The target is UPF0342 protein DFQ01_14211 from Paenibacillus, possibly a single domain of it: MNVYDKAYELAKSLRESAEAQALQAAKRSVDGDPDAKRSLEGFMERQHMLQHQMMSGEEPSPGELEQMNKLYELLTLNPLISQYFEAERRFAVLFEDVNRILGEGLKSLLD

The binder is a three-helix miniprotein of 67 residues, and it starts out as this sequence: SESEEEDRREARRYVRMARRLLREAEEKGRGDKWRVLAILATLRRRVKDPEARREFREIFRRIFRML

Backbone model:
Amino acid sequence: MNVYDKAYELAKSLRESAEAQALQAAKRSVDGDPDAKRSLEGFMERQHMLQHQMMSGEEPSPGELEQMNKLYELLTLNPLISQYFEAERRFAVLFEDVNRILGEGLKSLLD
Amino acid sequence: SESEEEDRREARRYVRMARRLLREAEEKGRGDKWRVLAILATLRRRVKDPEARREFREIFRRIFRML
Repeated sequence: MNVYDKAYELAKSLRESAEAQALQAAKRSVDGDPDAKRSLEGFMERQHMLQHQMMSGEEPSPGELEQMNKLYELLTLNPLISQYFEAERRFAVLFEDVNRILGEGLKSLLD
Repeated sequence: SESEEEDRREARRYVRMARRLLREAEEKGRGDKWRVLAILATLRRRVKDPEARREFREIFRRIFRML
């Protein structure tokens, strides 16, 4: 079995993980509540705008960054959004662990 | 000069603080990343050394990529 077959298997395992399924379920719950959906979409849209701004060389101001921090805190008062962000964090931990395992496996490649 | 060398030493200290904050952001969720970004922006205001300011910008980019 070649490297590409293993990469596809890994991607499938990530999609089928409990963490990924919990993230998908949390997203569906947010999408089923119009107010939660609108709030999360607004936050993500503004985040994407600031990401684009940063990548184009225009650093967001300290005030803009603080506003996003405060907005995040307000959003987590909504239990559906809080569940979504928590599920996202857990999936990110899983993904980071996978990346670490890959890095460990290649550590001595050029020794 | 002694004053220039001291400014560079102080800038290196701030860069080390920023790199520790980057490591924390790498391990934490979206909300903690936004909090770290706000802290870094405040710290960067105190840094005058151009090379150190460029390092802060790269750290910002890295955290933004992880969002």

Every structure and every outcome discussed here is a model's prediction; nothing has been measured at the bench.

Where does the starting binder sit? Its helices 2 and 3 lie against a patch of the target that is greasy in the middle and polar or acidic around it. The middle is built from the target's L50, M54, L65 and M68, with P60 and P62 close by on a loop. Around them sit Q47, Q51 and N69, and the acids E59 and E88.

On the binder's helix 2, W34 covers Q47, L50, L65, M68 and N69 and hydrogen-bonds to Q47. R30 pairs with E88 and R44 with E59, while L37, A38 and A41 fill in along L65 and P62. From helix 3, F64 reaches L50, Q51, M54, P60 and L65, and F60 rests on M54. This starting design is the first template. Each trial changes the current template, and a variant replaces it only when its predicted binding is better.

## Trial 1: positions 38 and 64

What do A to V at position 38 and F to L at position 64, made together, do to the interaction with the target? They loosen it, and the predicted loss is large. The template stays as it is.

A38 is a small residue against the target's L65, and F64 is the broad aromatic over L50, Q51, M54, P60 and L65. With both changed, the model no longer settles on a reliable placement for the binder. Valine is bulkier than alanine and leucine covers less than phenylalanine, so either could be at fault; the pair doesn't say which.

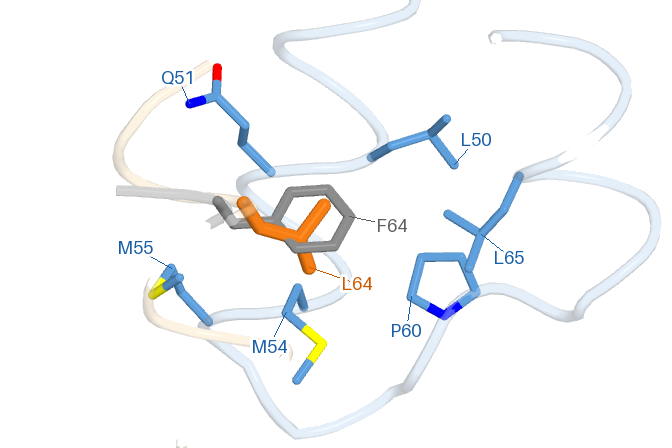
F64L, with the variant laid onto the earlier design's pose, near the target's L50, Q51, M54, M55, P60 and L65; the old side chain is gray, the new one orange and the target's residues blue. Dashes in these pictures mark polar contacts in a single prediction; the description keeps to bonds found in a majority of the models.

## Trial 2: position 45

Should we expect R to D at position 45 to boost binding? Yes, a boost is predicted, and D45 enters the template.

The puzzle is why. On helix 2, R45 only grazes the target's P62, and D45 does the same. Elsewhere, the binder's R57 now rests against E59, while F64 loses its touch on L65. The charge at position 45 flips from positive to negative, yet no new partner on the target appears for it. The contacts leave this gain largely unexplained.

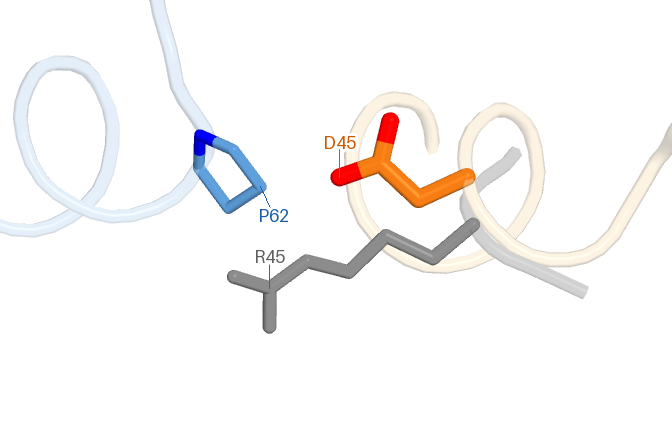
R45D beside the target's P62.

## Trial 3: positions 35 and 42

What do R to K at position 35 and T to S at position 42 do to affinity for the target? Together they lower it, by the model's estimate. The template keeps R35 and T42.

Both residues are on helix 2. R35 only brushes the target's N69, and K35 actually sits against it more fully. T42 and S42 each make slight contact with P62. So the visible contacts hold up or improve while the prediction worsens, and nothing at the interface accounts for it. Keep both positions in mind.

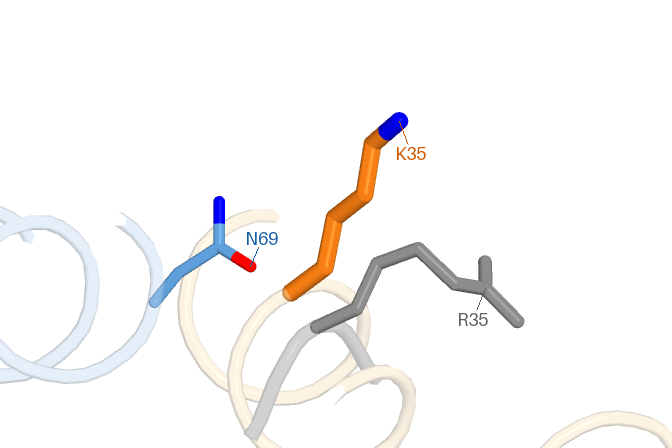
R35K beside the target's N69.

## Trial 4: position 26

Is E to G at position 26 favourable or unfavourable for binding? Unfavourable, according to the prediction, so E26 stays.

E26 belongs to helix 1 and has no lasting contact with the target. G26 comes just within reach of the target's A92 and E96, but W34 loses its contact with N69. Glycine is flexible and tends to weaken helices, so the harm may come through the binder's own shape.

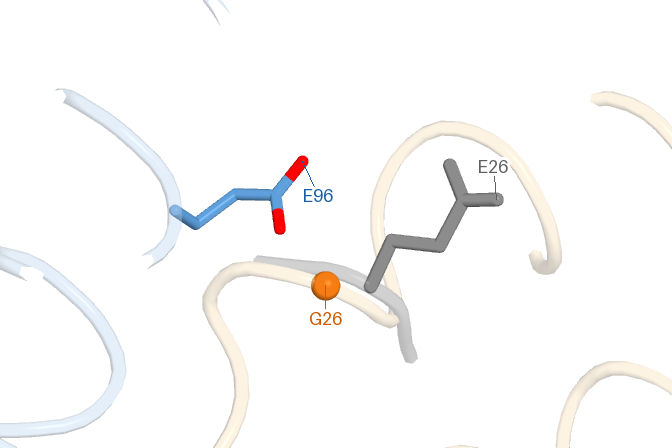
E26G near the target's E96.

## Trial 5: positions 30 and 41

Do R to K at position 30 and A to R at position 41 reduce how well the binder holds onto the target? Yes, the predicted hold drops sharply, and the template is unchanged.

In the template, R30 lies along the target's F43, M44 and Q47, hydrogen-bonds to Q47 and pairs with E88. A41 is tucked against P62. The variant has no dependable pose. Lysine at least keeps the positive charge, whereas A41R puts a long charged chain where a small residue sat, so A41R is perhaps the likelier culprit. The trial can't prove it.

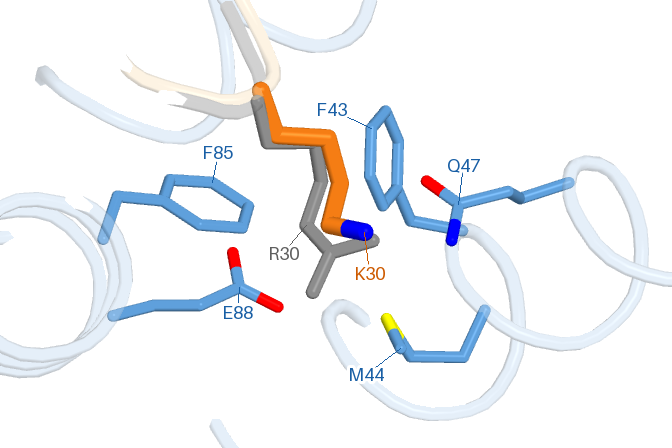
R30K near the target's F43, M44, Q47, F85 and E88.

## Trial 6: positions 38 and 44

What happens to the interaction when A becomes S at position 38 and R becomes P at position 44? It loosens badly in the model, and neither mutation is kept.

S38 still meets the target's L65 but gives up E66. R44 had a salt bridge to E59 and a hydrogen bond to the backbone of P60; P44 has no steady contact at all. F64's backbone hydrogen bond to Q51 and R57's contact with E59 vanish too, though R61 gains M54. Proline has no charge to offer E59 and tends to break a helix from within, which probably matters here, but A38S shares the trial.

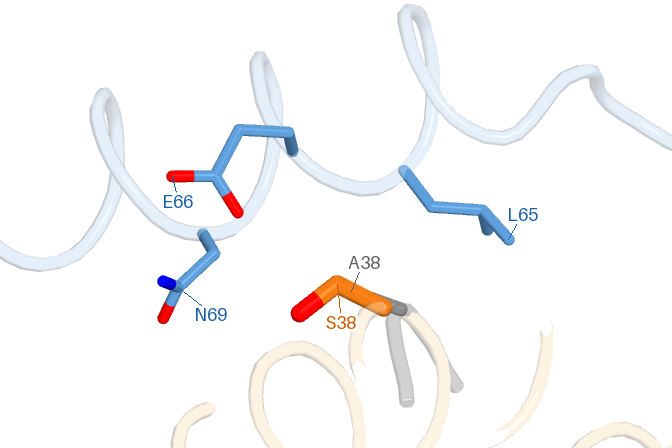
A38S near the target's L65, E66 and N69.

## Trial 7: positions 35 and 44

Should we expect R to L at position 35 with R to K at position 44 to boost binding? No, expect a steep decline, says the prediction. The template carries on with both arginines.

R35 grazes the target's N69, and R44 is the residue holding E59 and the backbone of P60. With both replaced, no trustworthy pose emerges. K44 keeps its positive charge, while L35 trades charge for grease beside a polar asparagine, so L35 looks the more suspect. That is a guess until the two are separated.

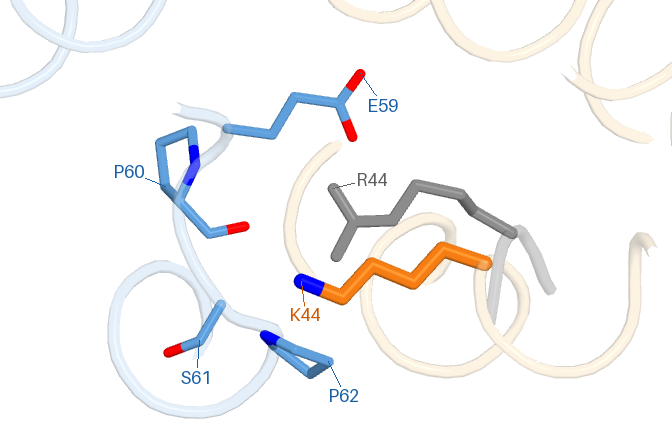
R44K, with the variant laid onto the earlier design's pose, near the target's E59, P60, S61 and P62.

## Trial 8: positions 34 and 57

What do W to L at position 34 and R to N at position 57 do to affinity for the target? They lower it by a large predicted margin, and the template stands.

W34 spans the target's Q47, L50, L65, M68 and N69 and adds a hydrogen bond to Q47. R57, on helix 3, rests on E59. The variant can't be placed with confidence. Leucine is greasy but much smaller than tryptophan, and it can't make that side-chain hydrogen bond, so W34L is a plausible main cause. R57N also removes a positive charge near an acid.

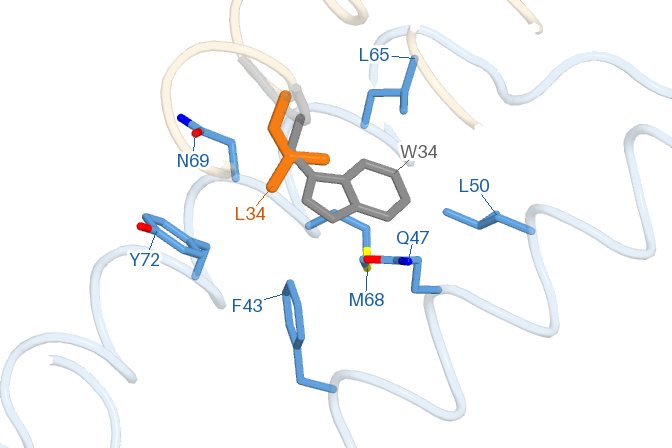
W34L near the target's F43, Q47, L50, L65, M68, N69 and Y72.

## Trial 9: positions 30 and 34

Are R to E at position 30 and W to I at position 34 favourable or unfavourable? Strongly unfavourable for predicted binding, and both are dropped.

Again the model finds no reliable pose. R30 pairs with the target's E88, so a glutamate there would set like charge against like. W34I, meanwhile, removes the broad aromatic ring from the middle of the site. Either change could do damage, and the trial doesn't divide the blame.

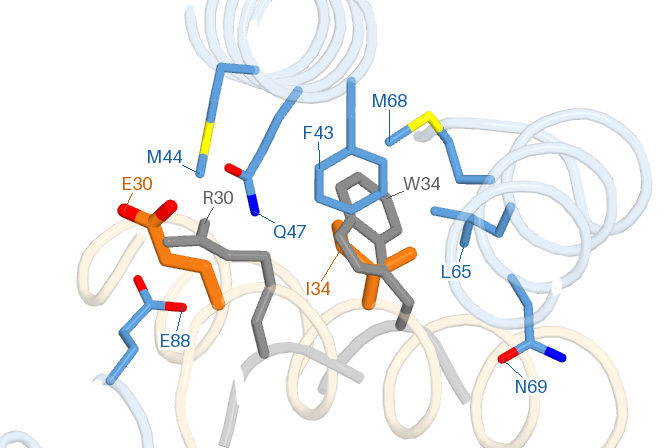
W34I and R30E near the target's F43, M44, Q47, L65, M68, N69 and E88.

## Trial 10: positions 30 and 61

Do R to P at position 30 and R to K at position 61 reduce how well the binder holds onto the target? No, the predicted hold becomes firmer, and both mutations join the template.

P30 gives up the salt bridge to E88, the hydrogen bond to Q47 and the contacts with F43 and M44, keeping only a touch on E88. K61, like R61, merely skims M54, and R57 leaves E59. By contact count this looks like a loss. One possibility is that proline, which is well tolerated at the start of a helix, steadies helix 2 where it begins. The credit still belongs to the pair.

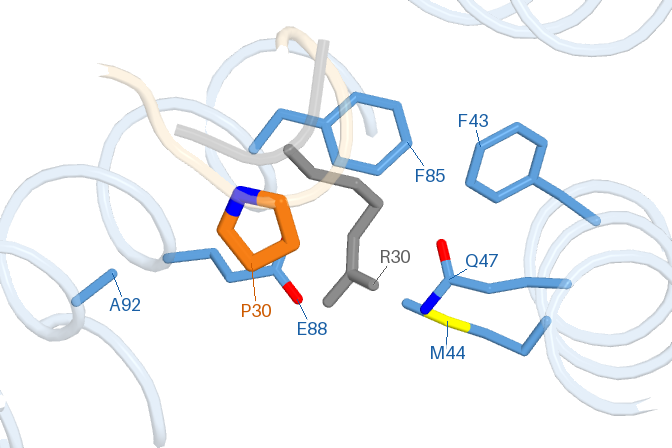
R30P near the target's F43, M44, Q47, F85, E88 and A92.

## Trial 11: position 44

What does R to K at position 44, now on its own, do to the interaction? It loosens it, in the model's view, and R44 stays.

K44 keeps the salt bridge to the target's E59 but loses the hydrogen bond to the backbone of P60. L67 picks up Q47, evidently without making up for it. Arginine has more hydrogen-bonding groups than lysine, so it can probably serve both neighbours at once. The drop is milder than in trial 7, which adds to the suspicion of R35L there, though the template has since changed.

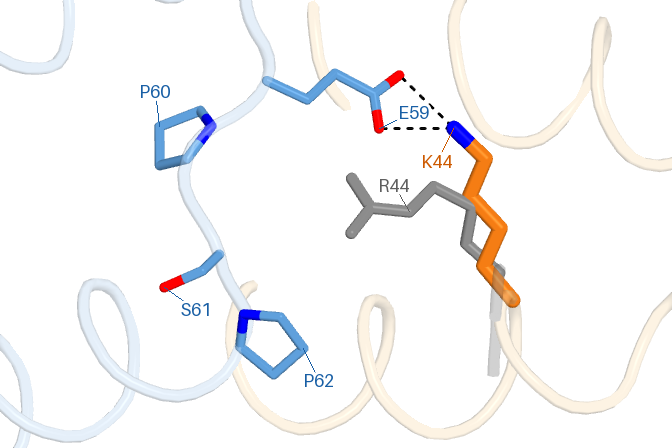
R44K near the target's E59, P60, S61 and P62.

## Trial 12: positions 17 and 55

Should we expect M to E at position 17 and E to Q at position 55 to boost binding? No, expect no real change in the prediction. The template is left alone.

M17 is on helix 1 and E55 on helix 3, and neither has steady contact with the target before or after. R57 regains E59, with no visible benefit. Polar residues seem acceptable at both places, probably because neither is part of the interface.

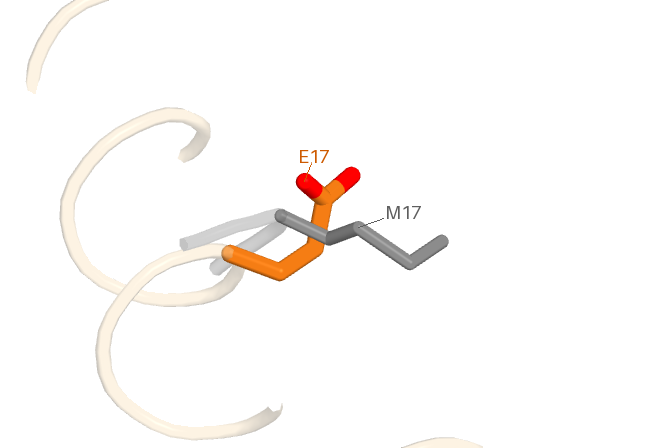
M17E, with no target residue close enough to be drawn.

## Trial 13: positions 42 and 56

What do T to S at position 42 and F to L at position 56 do to affinity for the target? They lower it, as predicted, and the template keeps T42 and F56.

S42 loses the slight touch that T42 had on P62. F56, on helix 3, never meets the target, and neither does L56. Around them, A38 loses E66 and R44 loses its hydrogen bond to the backbone of P60, while F60 gains E59. Perhaps the smaller L56 fits less well within the binder itself. T42S has now appeared in two losing pairs, which is suggestive but not proof.

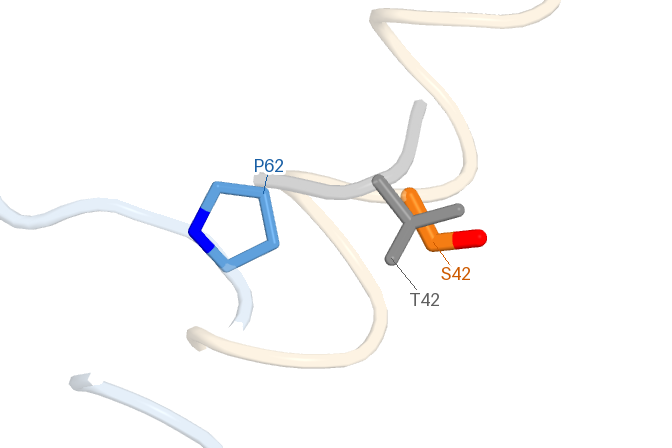
T42S beside the target's P62.

## Trial 14: positions 43 and 46

Are L to F at position 43 and R to A at position 46 favourable or unfavourable? Unfavourable by a wide predicted margin, so the template doesn't move.

Both residues are on helix 2, and neither steadily contacts the target. Even so, the variant has no dependable pose. The lost contacts can't explain that, since there were none to lose. A larger ring at position 43 may disturb the binder's own packing, though R46A can't be cleared.

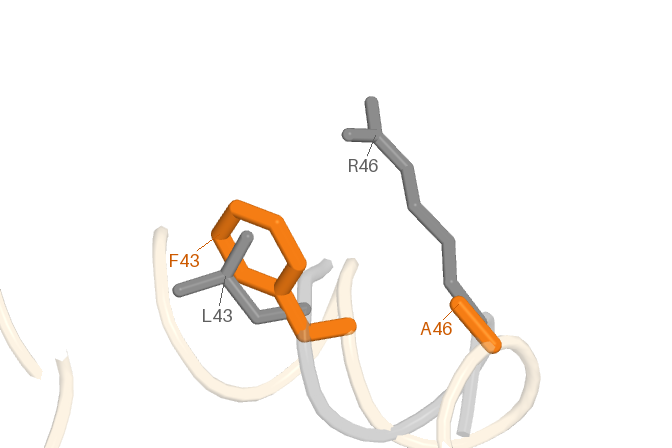
L43F and R46A, with the variant laid onto the earlier design's pose and no target residue close enough to be drawn.

## Trial 15: position 64

Does F to L at position 64, this time alone, reduce how well the binder holds onto the target? Yes, the predicted hold weakens, and F64 remains.

F64 covers the target's L50, Q51, M54 and P60. L64 keeps Q51 and M54 and gains a backbone hydrogen bond to Q51, but it lets go of L50 and P60. R53 also finds a salt bridge to E59, and the result is still worse. The likely reason is size: leucine covers less of this greasy surface than phenylalanine.

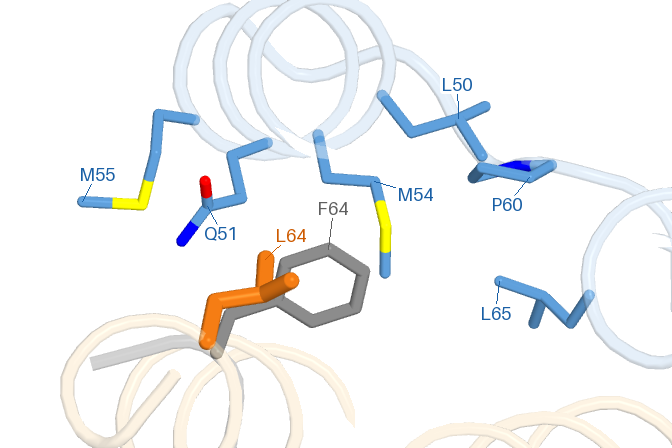
F64L near the target's L50, Q51, M54, M55, P60 and L65.

## Trial 16: positions 35 and 66

What do R to L at position 35 and M to N at position 66 do to the interaction? They loosen it greatly, on the model's reckoning, and the template is kept.

R35 lies against the target's N69, and M66, on helix 3, against E96. No reliable pose survives the change. As in trial 7, a greasy leucine replaces a charged residue beside N69, and this may again be the weak point. M66N is the other candidate.

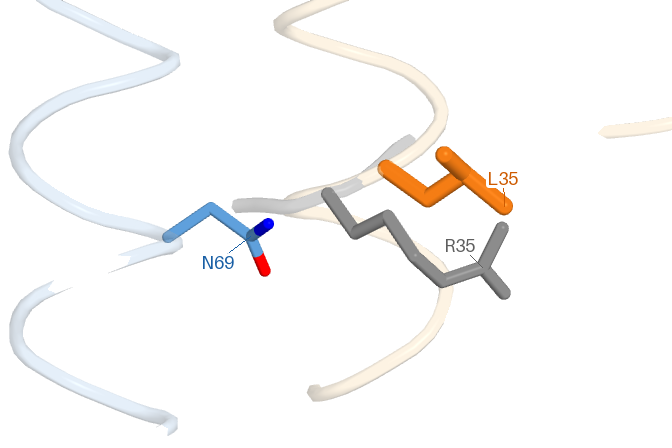
R35L, with the variant laid onto the earlier design's pose, beside the target's N69.

## Trial 17: position 37

Should we expect L to F at position 37 to boost binding? No, expect a severe predicted decline. L37 stays in the template.

L37 sits on helix 2 against the target's L65. Phenylalanine is just as greasy, yet the pose falls apart. Here the mutation stands alone, so the blame is clear, and bulk is the natural suspect: the space around L65 probably has no room for a ring from this position.

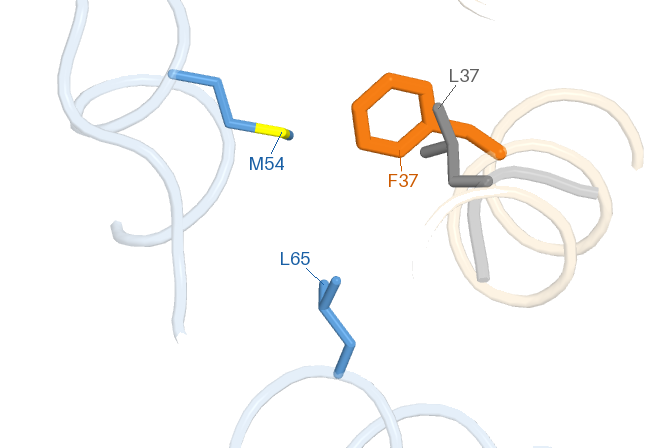
L37F near the target's M54 and L65.

## Trial 18: position 66

What does M to Q at position 66 do to affinity for the target? It leaves the predicted affinity about where it was, and the template keeps M66.

M66 touches the target's E96, and Q66 has no steady contact there. Losing that contact costs nothing noticeable, so it probably contributes little. That turns more of the suspicion for trial 16 onto R35L, although asparagine is not glutamine.

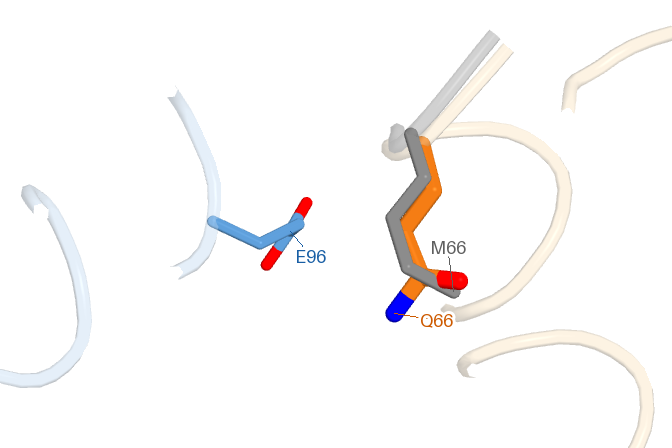
M66Q near the target's E96.

## Trial 19: positions 35 and 60

Are R to K at position 35 and F to M at position 60 favourable or unfavourable for binding? Favourable, the model predicts, and both enter the template.

K35 stays against the target's N69, just as R35 did. M60 meets M54 and L65 more lightly than F60, and F64 gives up P60. In return, K61 now reaches M54 and M55, and R57 returns to E59. Methionine is slimmer and more flexible than phenylalanine, which may let its neighbours come closer. The two mutations still share the credit.

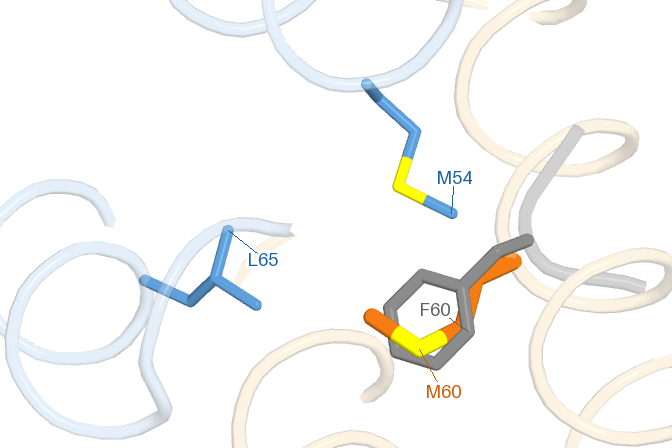
F60M near the target's M54 and L65.

## The final design

The last template is the overall best, predicted to bind far better than the starting design. It carries R30P, R35K, R45D, F60M and R61K: SESEEEDRREARRYVRMARRLLREAEEKGPGDKWKVLAILATLRDRVKDPEARREFREIMKRIFRML

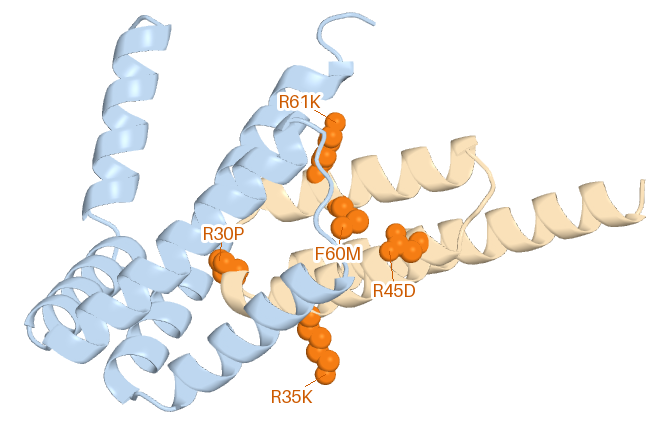
The whole final complex, with the target in pale blue, the binder in pale orange and the side chains that differ from the start as orange spheres.

## What this target wants from a binder

Which positions carry the interface? The predictions favor a greasy centre on helix 2. W34 covers L50, L65 and M68 while hydrogen-bonding to Q47, and both smaller replacements fail badly, though always with a partner mutation. L37 should stay leucine, since phenylalanine alone ruins the pose. Small alanines at 38 and 41 suit L65 and P62; every change tried there loses, but never in isolation.

On helix 3, F64 should stay a broad aromatic over L50, Q51 and M54. Position 60 can take a slimmer methionine, at least alongside K35.

Around that centre, charge matters. R44 is best kept as arginine, for E59 and the backbone of P60. Position 35 appears to want a positive, flexible chain beside N69: lysine appears in one losing pair and one winning pair, while leucine appears only in heavy losses. D45 helps for reasons the contacts don't show. P30 is favored together with K61, even without the salt bridge to E88.

What should be avoided? The predictions speak against shrinking the large aromatics at 34 and 64, adding bulk at 37 and putting glycine at 26. They also give reason for caution with proline in the middle of helix 2, and with residues that never touch the target, such as L43 and F56, which may still hold the binder in shape.